Minibinder design against ClpS

The target is the ATP-dependent Clp protease adaptor ClpS from the Bacteroidota/Chlorobiota group.

Target sequence: MSEDEPKPDSTQVAEPLVDEEVDTGTSTRFQARVILYNDDFHSFDEVIGQLIKALNCSTQRAVYLTMKAHSEGKAEVFKGTYARCIRVSSILEEIALRTEIVY

Starting binder sequence: DEEEEEDEEAYLEFLDAAEAALDGEVDEEELASIARRLSRRVRRYVRRFIRYASPRLRRIIQRILRLAA

In silico complex, binder last:
Amino acid sequence: MSEDEPKPDSTQVAEPLVDEEVDTGTSTRFQARVILYNDDFHSFDEVIGQLIKALNCSTQRAVYLTMKAHSEGKAEVFKGTYARCIRVSSILEEIALRTEIVY
Amino acid sequence: DEEEEEDEEAYLEFLDAAEAALDGEVDEEELASIARRLSRRVRRYVRRFIRYASPRLRRIIQRILRLAA
């Protein structure tokens, strides 16, 4: 008498697996981006400082991104998960910089 | 888009090499060779960066840009 039913005892599997392994939002390798728009109300130094704060990037990169947004009207400053983009955008907007999150 | 990625890479590559030159890891002839390949737009970005650089880094960048001219 084999108890080897192919029934995966789904009742037990459904509960713990769903809660522990639900990889919503990260399983897609989401690549959202933060765009910084040109701004005539802030000095370059203010924008550079806020970019370093938001991105934890080198001064070299912050200067580059600031100049790019100024000369081209906008620059992509960050790419990552949506949650990380929200955090970056929030920090940039602390001083009223204009940002957009795009997919 | 390829042009923009190339410009950022060239800008960062040059500045990294300039910092390495301060440590003696890159000689100035090598740094000047890198500088000669920079586009006019990238050189403008590098010149803007100078005001945010340490005095030692600023001096080596200015010297190299003059040699590469």
């Amino acid at each position: 008498m084999s108890e080897d039913e192919p029934k995966p005892d789904s009742t037990q599997v459904a509960e713990p697996l769903v809660d522990e392994e639900v990889d919503t939002g990260t399983s897609t390798r989401f690549q959202a981006r933060v765009i910084l728009y040109n701004d005539d109300f802030h000095s370059f130094d203010e924008v550079i400082g806020q970019l370093i704060k938001a991105l934890n990037c080198s001064t070299q990169r912050a200067v580059y991104l600031t100049m790019k947004a100024h000369s081209e009207g906008k620059a992509e400053v960050f790419k990552g998960t949506y949650a990380r983009c929200i955090r970056v955008s929030s920090i940039l907007e602390e001083i009223a910089l204009r940002t957009e999150i795009v997919y | 888009d390829e042009e923009e990625e190339e410009d950022e890479e060239a800008y960062l590559e040059f500045l990294d090499a300039a910092e390495a030159a301060l440590d003696g890891e890159v000689d100035e002839e090598e740094l000047a060779s890198i500088a000669r390949r920079l586009s006019r737009r990238v050189r403008r970005y590098v010149r803007r960066f100078i005001r945010y650089a340490s005095p030692r880094l600023r001096r080596i960048i200015q010297r190299i840009l003059r040699l590469a001219a």

All structures and binding effects here are model predictions, and experiments might show something different.

The starting binder is the first template, the running best against which a candidate is compared. The first candidate carries E4P, E8D, L15A and D16E in helix 1. Binder E4 and E8 form salt bridges with target K68 and R61, L15 rests on target Q60, and D16 has no steady partner. A much weaker binder is expected. Its pose is uncertain, but proline removes a charge and can disturb the helix, while the shorter D8 and A15 may not reach the target.

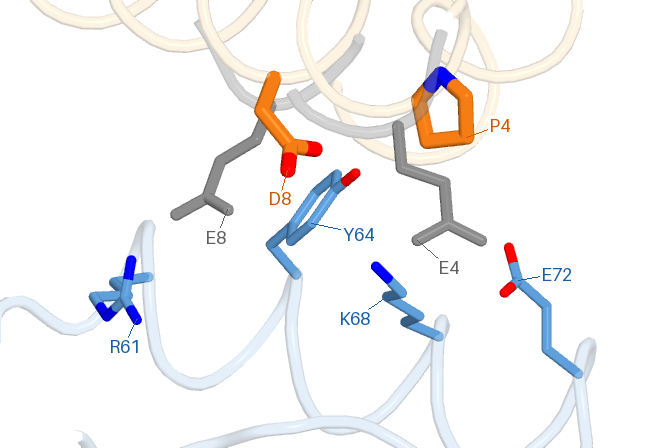
E8D and E4P overlaid on the template near target R61, Y64, K68 and E72, with old side chains gray, new ones orange and target residues blue. These views use one predicted model apiece and draw its polar contacts as dashes; the description keeps to bonds found in a majority of the models.

Next come E8D, Y11F, L15I and R48K. Binder E8 pairs with target R61 and L15 touches target Q60. Y11 lies against target Q60 and Y64 and hydrogen-bonds to the Q60 backbone, while R48, in helix 3, covers target F44 and M67. This candidate is expected to be a weaker binder, with no reliable pose. Even conservative replacements can alter reach or remove a hydrogen bond, though none can be singled out here.

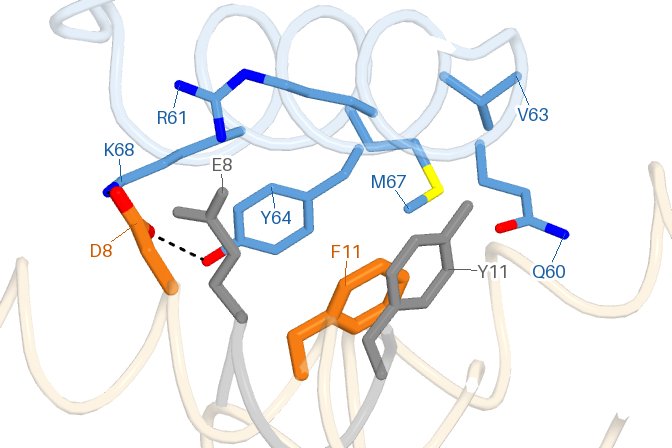
Y11F and E8D beside target Q60, R61 and Y64.

E4K, D7F, Y11K and L12T alter the binder's contacts with target K68 (from E4), Y64 (from Y11 and faintly D7) and Q60 (from Y11 and L12). The prediction is for far weaker binding. No dependable pose emerges; plausibly the new lysines are repelled by target K68 and R61, and the ring at position 11 is missed.

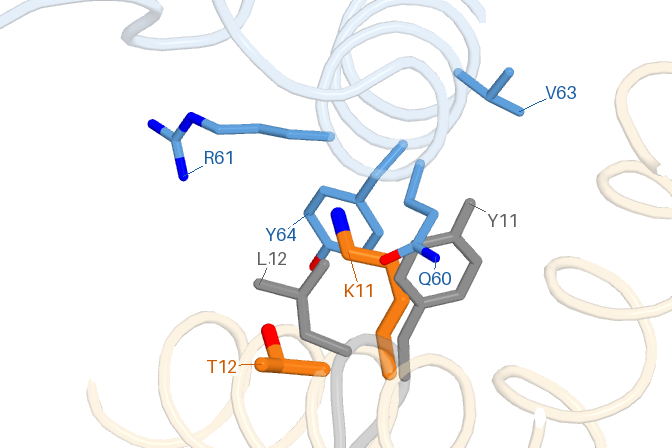
Y11K and L12T overlaid near target Q60, R61 and Y64.

Y11F and F49Y move a hydroxyl between binder rings. Y11 bonds to the target Q60 backbone, and F49 sits on target T59, Q60 and V63. Expected binding is essentially unchanged. F11 loses the hydrogen bond, but both rings keep their packing partners. The effects could be small or could cancel, and the template stays.

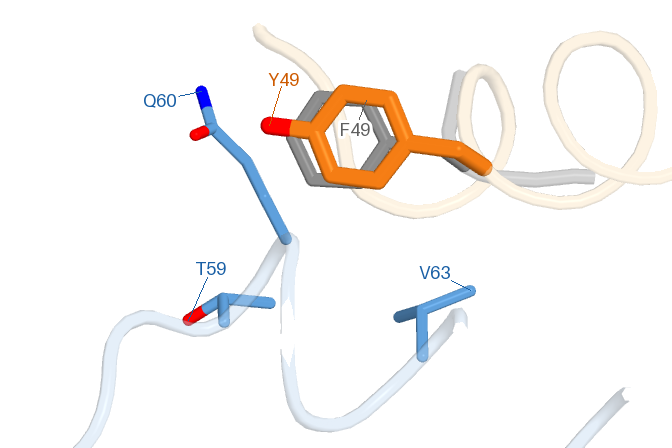
F49Y beside target T59, Q60 and V63.

E4I and L15Y replace the binder residues that pair with target K68 and lean on target Q60. The result is expected to be a weaker binder. With the pose unresolved, the lost charge and the bulkier ring are both possible causes.

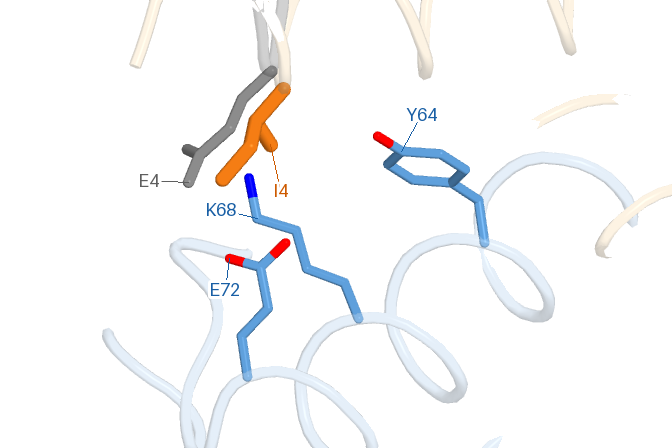
E4I overlaid near target Y64, K68 and E72.

In helix 3, Y45I and F49W change binder Y45, which lies across target Y64 and M67 and hydrogen-bonds to S71, and binder F49, over target T59, Q60 and V63. Predicted binding weakens, and the placement is doubtful. Isoleucine offers neither a flat ring nor a hydroxyl, and tryptophan may be too large.

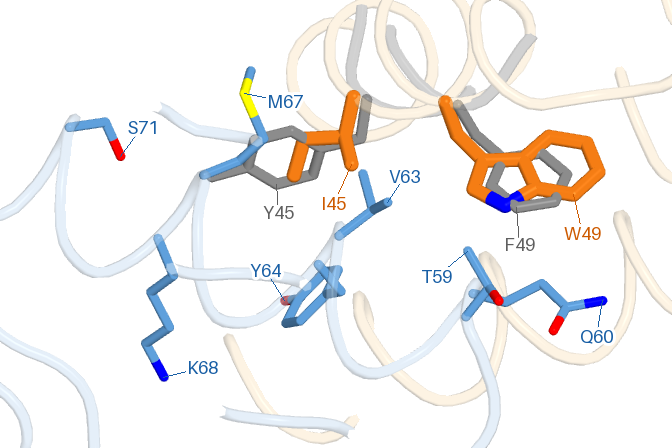
Y45I and F49W beside target Q60, V63, Y64, M67 and S71.

Y45L and F49T replace the same binder rings over target Y64, M67 and V63. This time a far weaker binder is expected. The model cannot place it reliably, perhaps because smaller side chains leave this hydrophobic surface poorly covered.

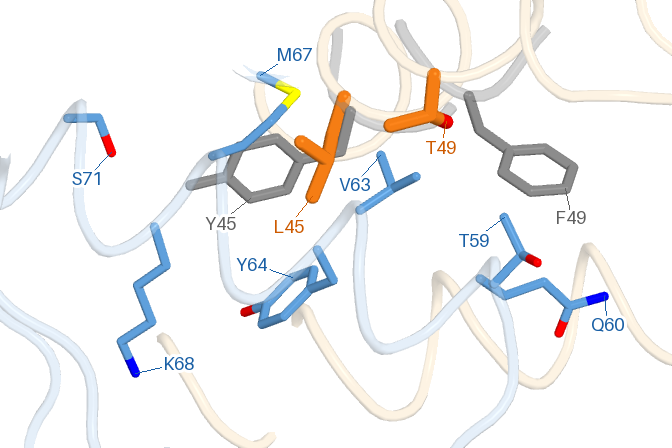
F49T and Y45L overlaid near target V63, Y64 and M67.

E4D and E8D shorten the binder acids that reach target K68 and R61. The candidate is expected to bind more weakly and has no settled pose. Both charges remain, so reach or aspartate's poorer helix formation may matter at one position or both.

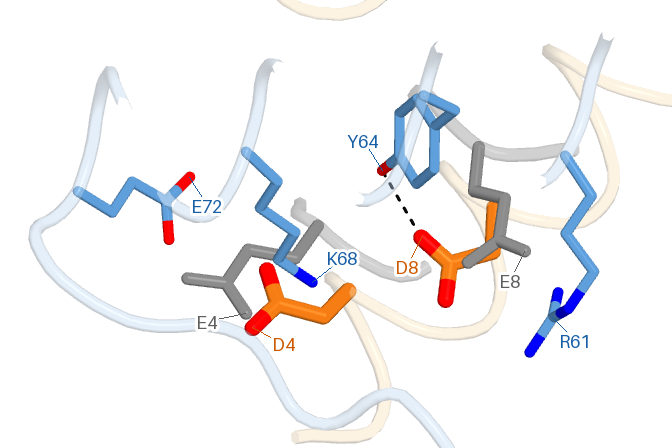
E8D and E4D beside target R61, Y64 and K68.

E8I and R48K change binder E8, which engages target R61 and Y64, and binder R48, over target F44 and M67. Predicted binding falls sharply. The new contacts are uncertain, but isoleucine cannot form the salt bridge to R61, a plausible contributor.

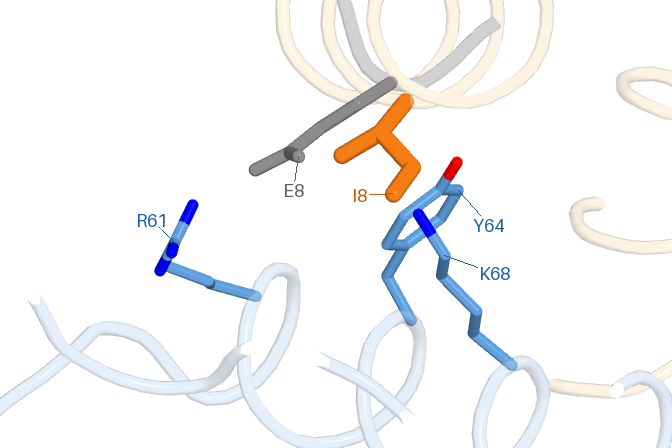
E8I overlaid near target R61, Y64 and K68.

The next pair is R41S and Y52F. Binder R41 grazes target E72, while Y52 hydrogen-bonds to target D45 and rests against D45, I48 and V63. The candidate is expected to bind about as well as the template. S41 has no steady contact, and F52 lies on target F44, I48 and V63, suggesting that the ring matters more than its hydroxyl.

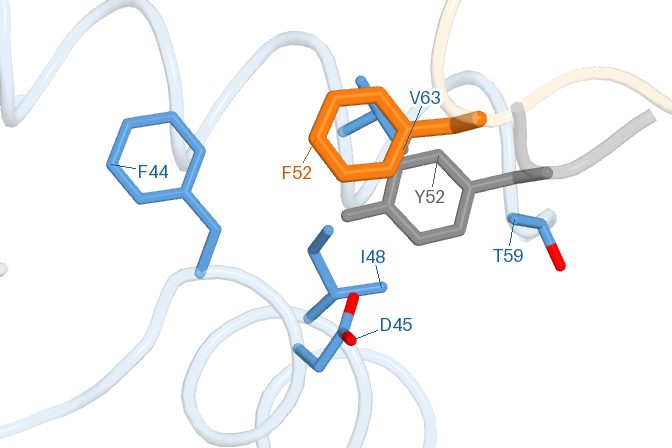
Y52F beside target F44, D45, I48 and V63.

E8R, L12I, R44F and F49L affect binder residues that meet, respectively, target R61, Q60, M67 (marginally) and the T59, Q60 and V63 patch. A much weaker binder is expected, and its pose is unreliable. R8 would put a positive charge by target R61, and L49 gives up a ring; either could contribute.

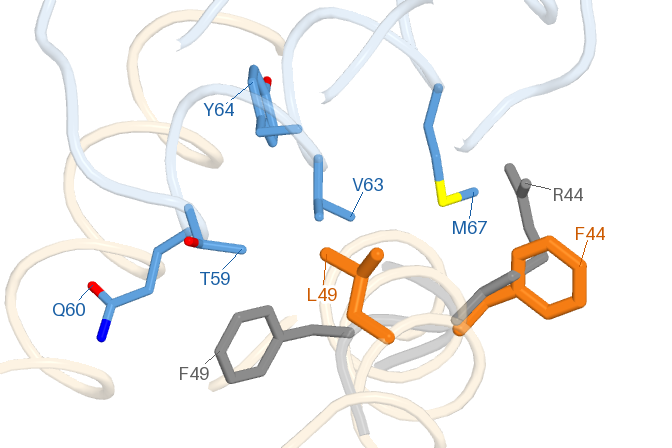
F49L and R44F overlaid near target Q60, V63 and M67.

D16E and R51K replace binder residues with no steady target contact. Predicted binding stays level. Neither new side chain finds a partner, and binder Y45 loses its hydrogen bond to target S71 at no evident cost.

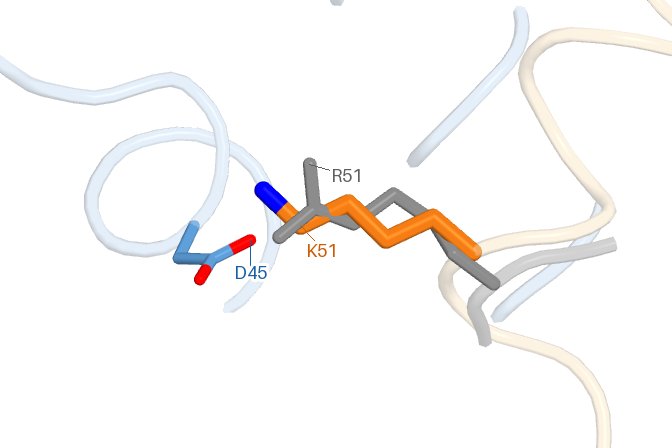
R51K near target D45.

R48G and F49Y change neighbors in binder helix 3, where R48 covers target F44 and M67 and F49 covers target T59, Q60 and V63. This candidate is expected to be a much stronger binder and becomes the template. G48 only brushes M67, and Y49 keeps Q60 and V63. Binder Y11 now reaches target M67, and binder E4 and Y45 rest on target K68. Removing the long arginine may let the helices settle better. F49Y brought no gain alongside Y11F, but neither replacement is tested alone, so the credit belongs to the pair.

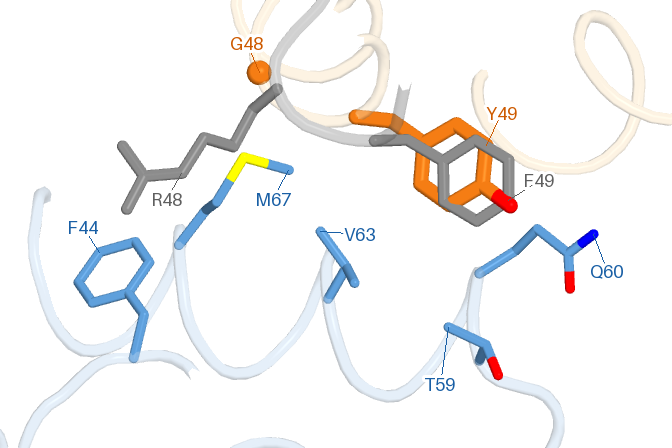
F49Y and R48G beside target F44, Q60, V63 and M67.

Y11F and A53V follow. Binder Y11 bonds to the target Q60 backbone and touches Q60, Y64 and M67, while A53, in a loop, has no steady contact. Far weaker binding is expected, with no trustworthy pose. The missing hydroxyl may matter, or valine may strain the loop.

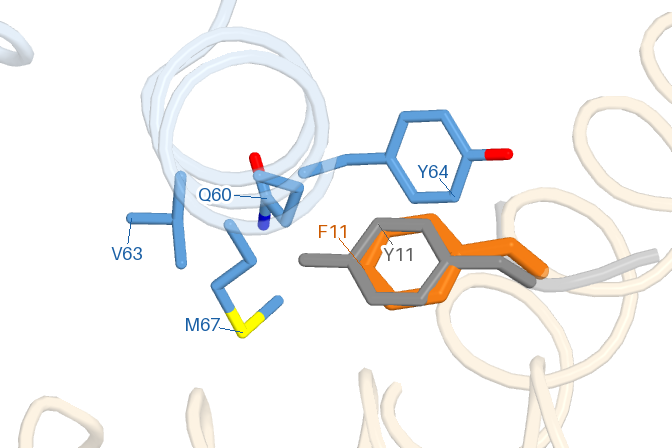
Y11F overlaid near target Q60, Y64 and M67.

With E4A and E19K, the binder changes E4, which rests on target K68 near the like-charged E72, and E19, which hydrogen-bonds to target Q60. No real change in binding is predicted. A4 skims target Y64 and K68, K19 skims Q60, and binder L12 gains target R61. Neither acid appears essential in this template.

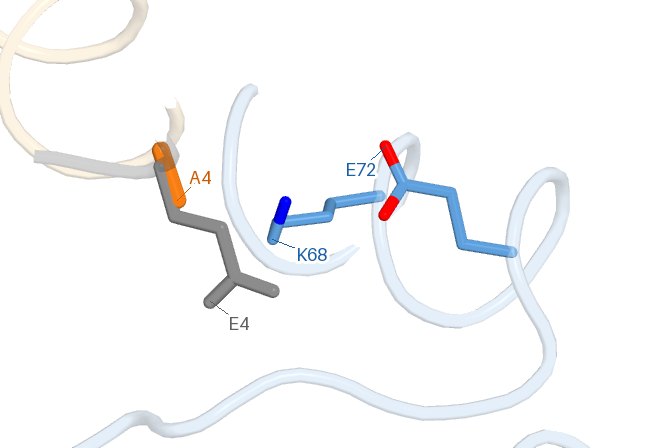
E4A beside target K68 and E72.

D1S, E4D, I50L and I60V come together. Of these binder positions, only E4 steadily touches the target, at K68. The candidate is expected to be a stronger binder and becomes the template. D4 forms a salt bridge with target K68 and binder L12 reaches target R61, although binder Y11 loses target M67 and binder E19 loses its bond to target Q60. The salt bridge may help, but so may indirect effects of the other replacements. E4D fared poorly with E8D, hinting that position 8 was the problem there.

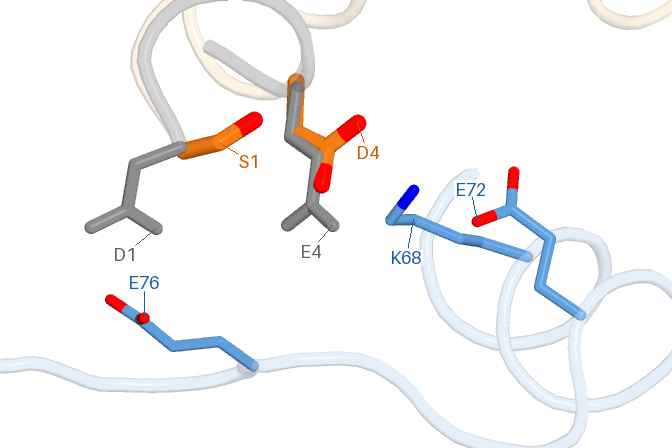
E4D and D1S near target K68, E72 and E76.

Y11F and D23L replace binder Y11, bonded to the target Q60 backbone, and D23, which has no steady partner. A weaker binder is expected. F11 lies on target Y64 and M67 and leaves Q60, while L23 stays out of contact. The hydroxyl may anchor the ring, although its loss was tolerated alongside F49Y in the starting template, and D23L could contribute.

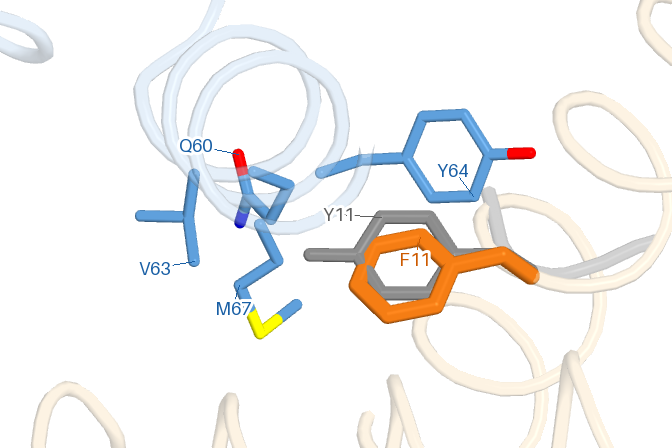
Y11F beside target Q60, Y64 and M67.

E6A and A32R alter residues in binder helices 1 and 2 that lack steady target contacts. Expected binding is about the same, consistent with both new side chains staying off the interface.

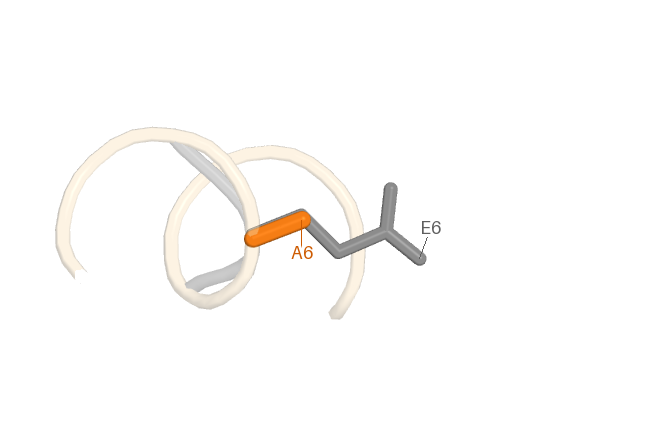
E6A, with no target residue close enough to draw.

Y11F, L12I, L22V and Y49F change binder Y11, L12 and Y49, which all touch target Q60, and L22, which has no steady contact. This candidate is expected to be a weaker binder. F11 and F49 leave Q60 for contacts that include target V63 and M67, I12 loses target R61, and binder E5 loses a salt bridge to target K79. Binder D16 gains a hydrogen bond to Q60, but apparently this does not make up for the shifted rings and other losses.

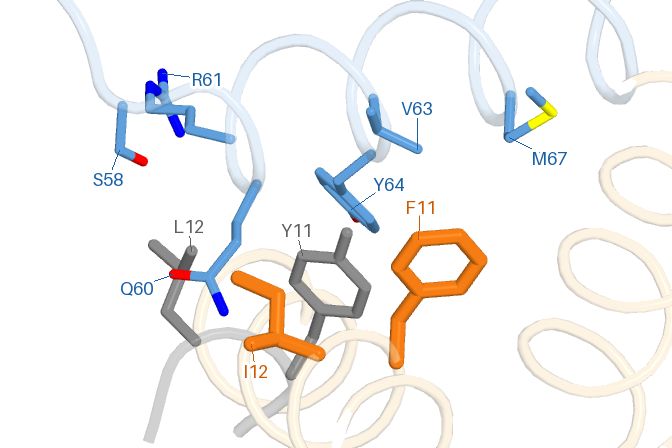
Y11F and L12I beside target Q60, R61, V63, Y64 and M67.

The best design carries D1S, E4D, R48G, F49Y, I50L and I60V. It is expected to be a much stronger binder than the start, and its interface is predicted with confidence.

Final binder sequence: SEEDEEDEEAYLEFLDAAEAALDGEVDEEELASIARRLSRRVRRYVRGYLRYASPRLRRVIQRILRLAA

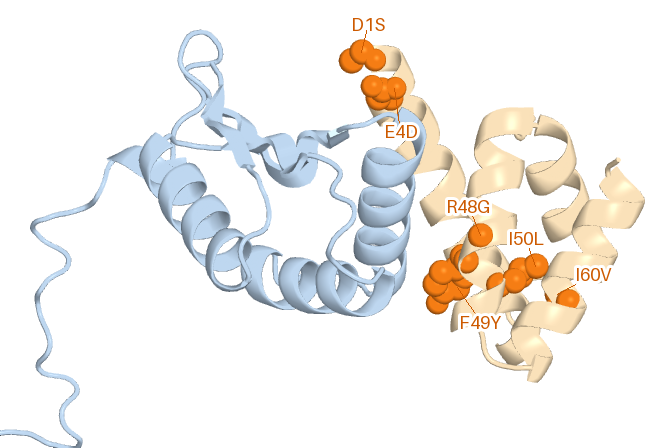
The final complex, with the target pale blue, the binder pale orange and side chains that differ from the start as orange spheres.

The predictions favor a binder that covers the target helix running from Q60 to E72 with aromatic rings and meets its positive charges with acids. In binder helix 1, that means glutamate at 8 for target R61 and Y64, tyrosine at 11 for target Y64 and the Q60 backbone, and leucines at 12 and 15 against target Q60. Aspartate at 4 suits target K68, though this position is more forgiving.

In binder helix 3, the predictions favor tyrosine at 45 over target Y64, M67 and K68, tyrosine at 49 over target Q60 and V63 together with glycine at 48, and tyrosine or phenylalanine at 52 over target I48 and V63. They disfavor shortening, neutralizing or reversing the acid at binder position 8, adding lysines at 4 and 11, losing the rings at 45 or 49 and, once G48 and Y49 are present, removing the Y11 hydroxyl. Because every candidate combines replacements, each of these preferences is an inference.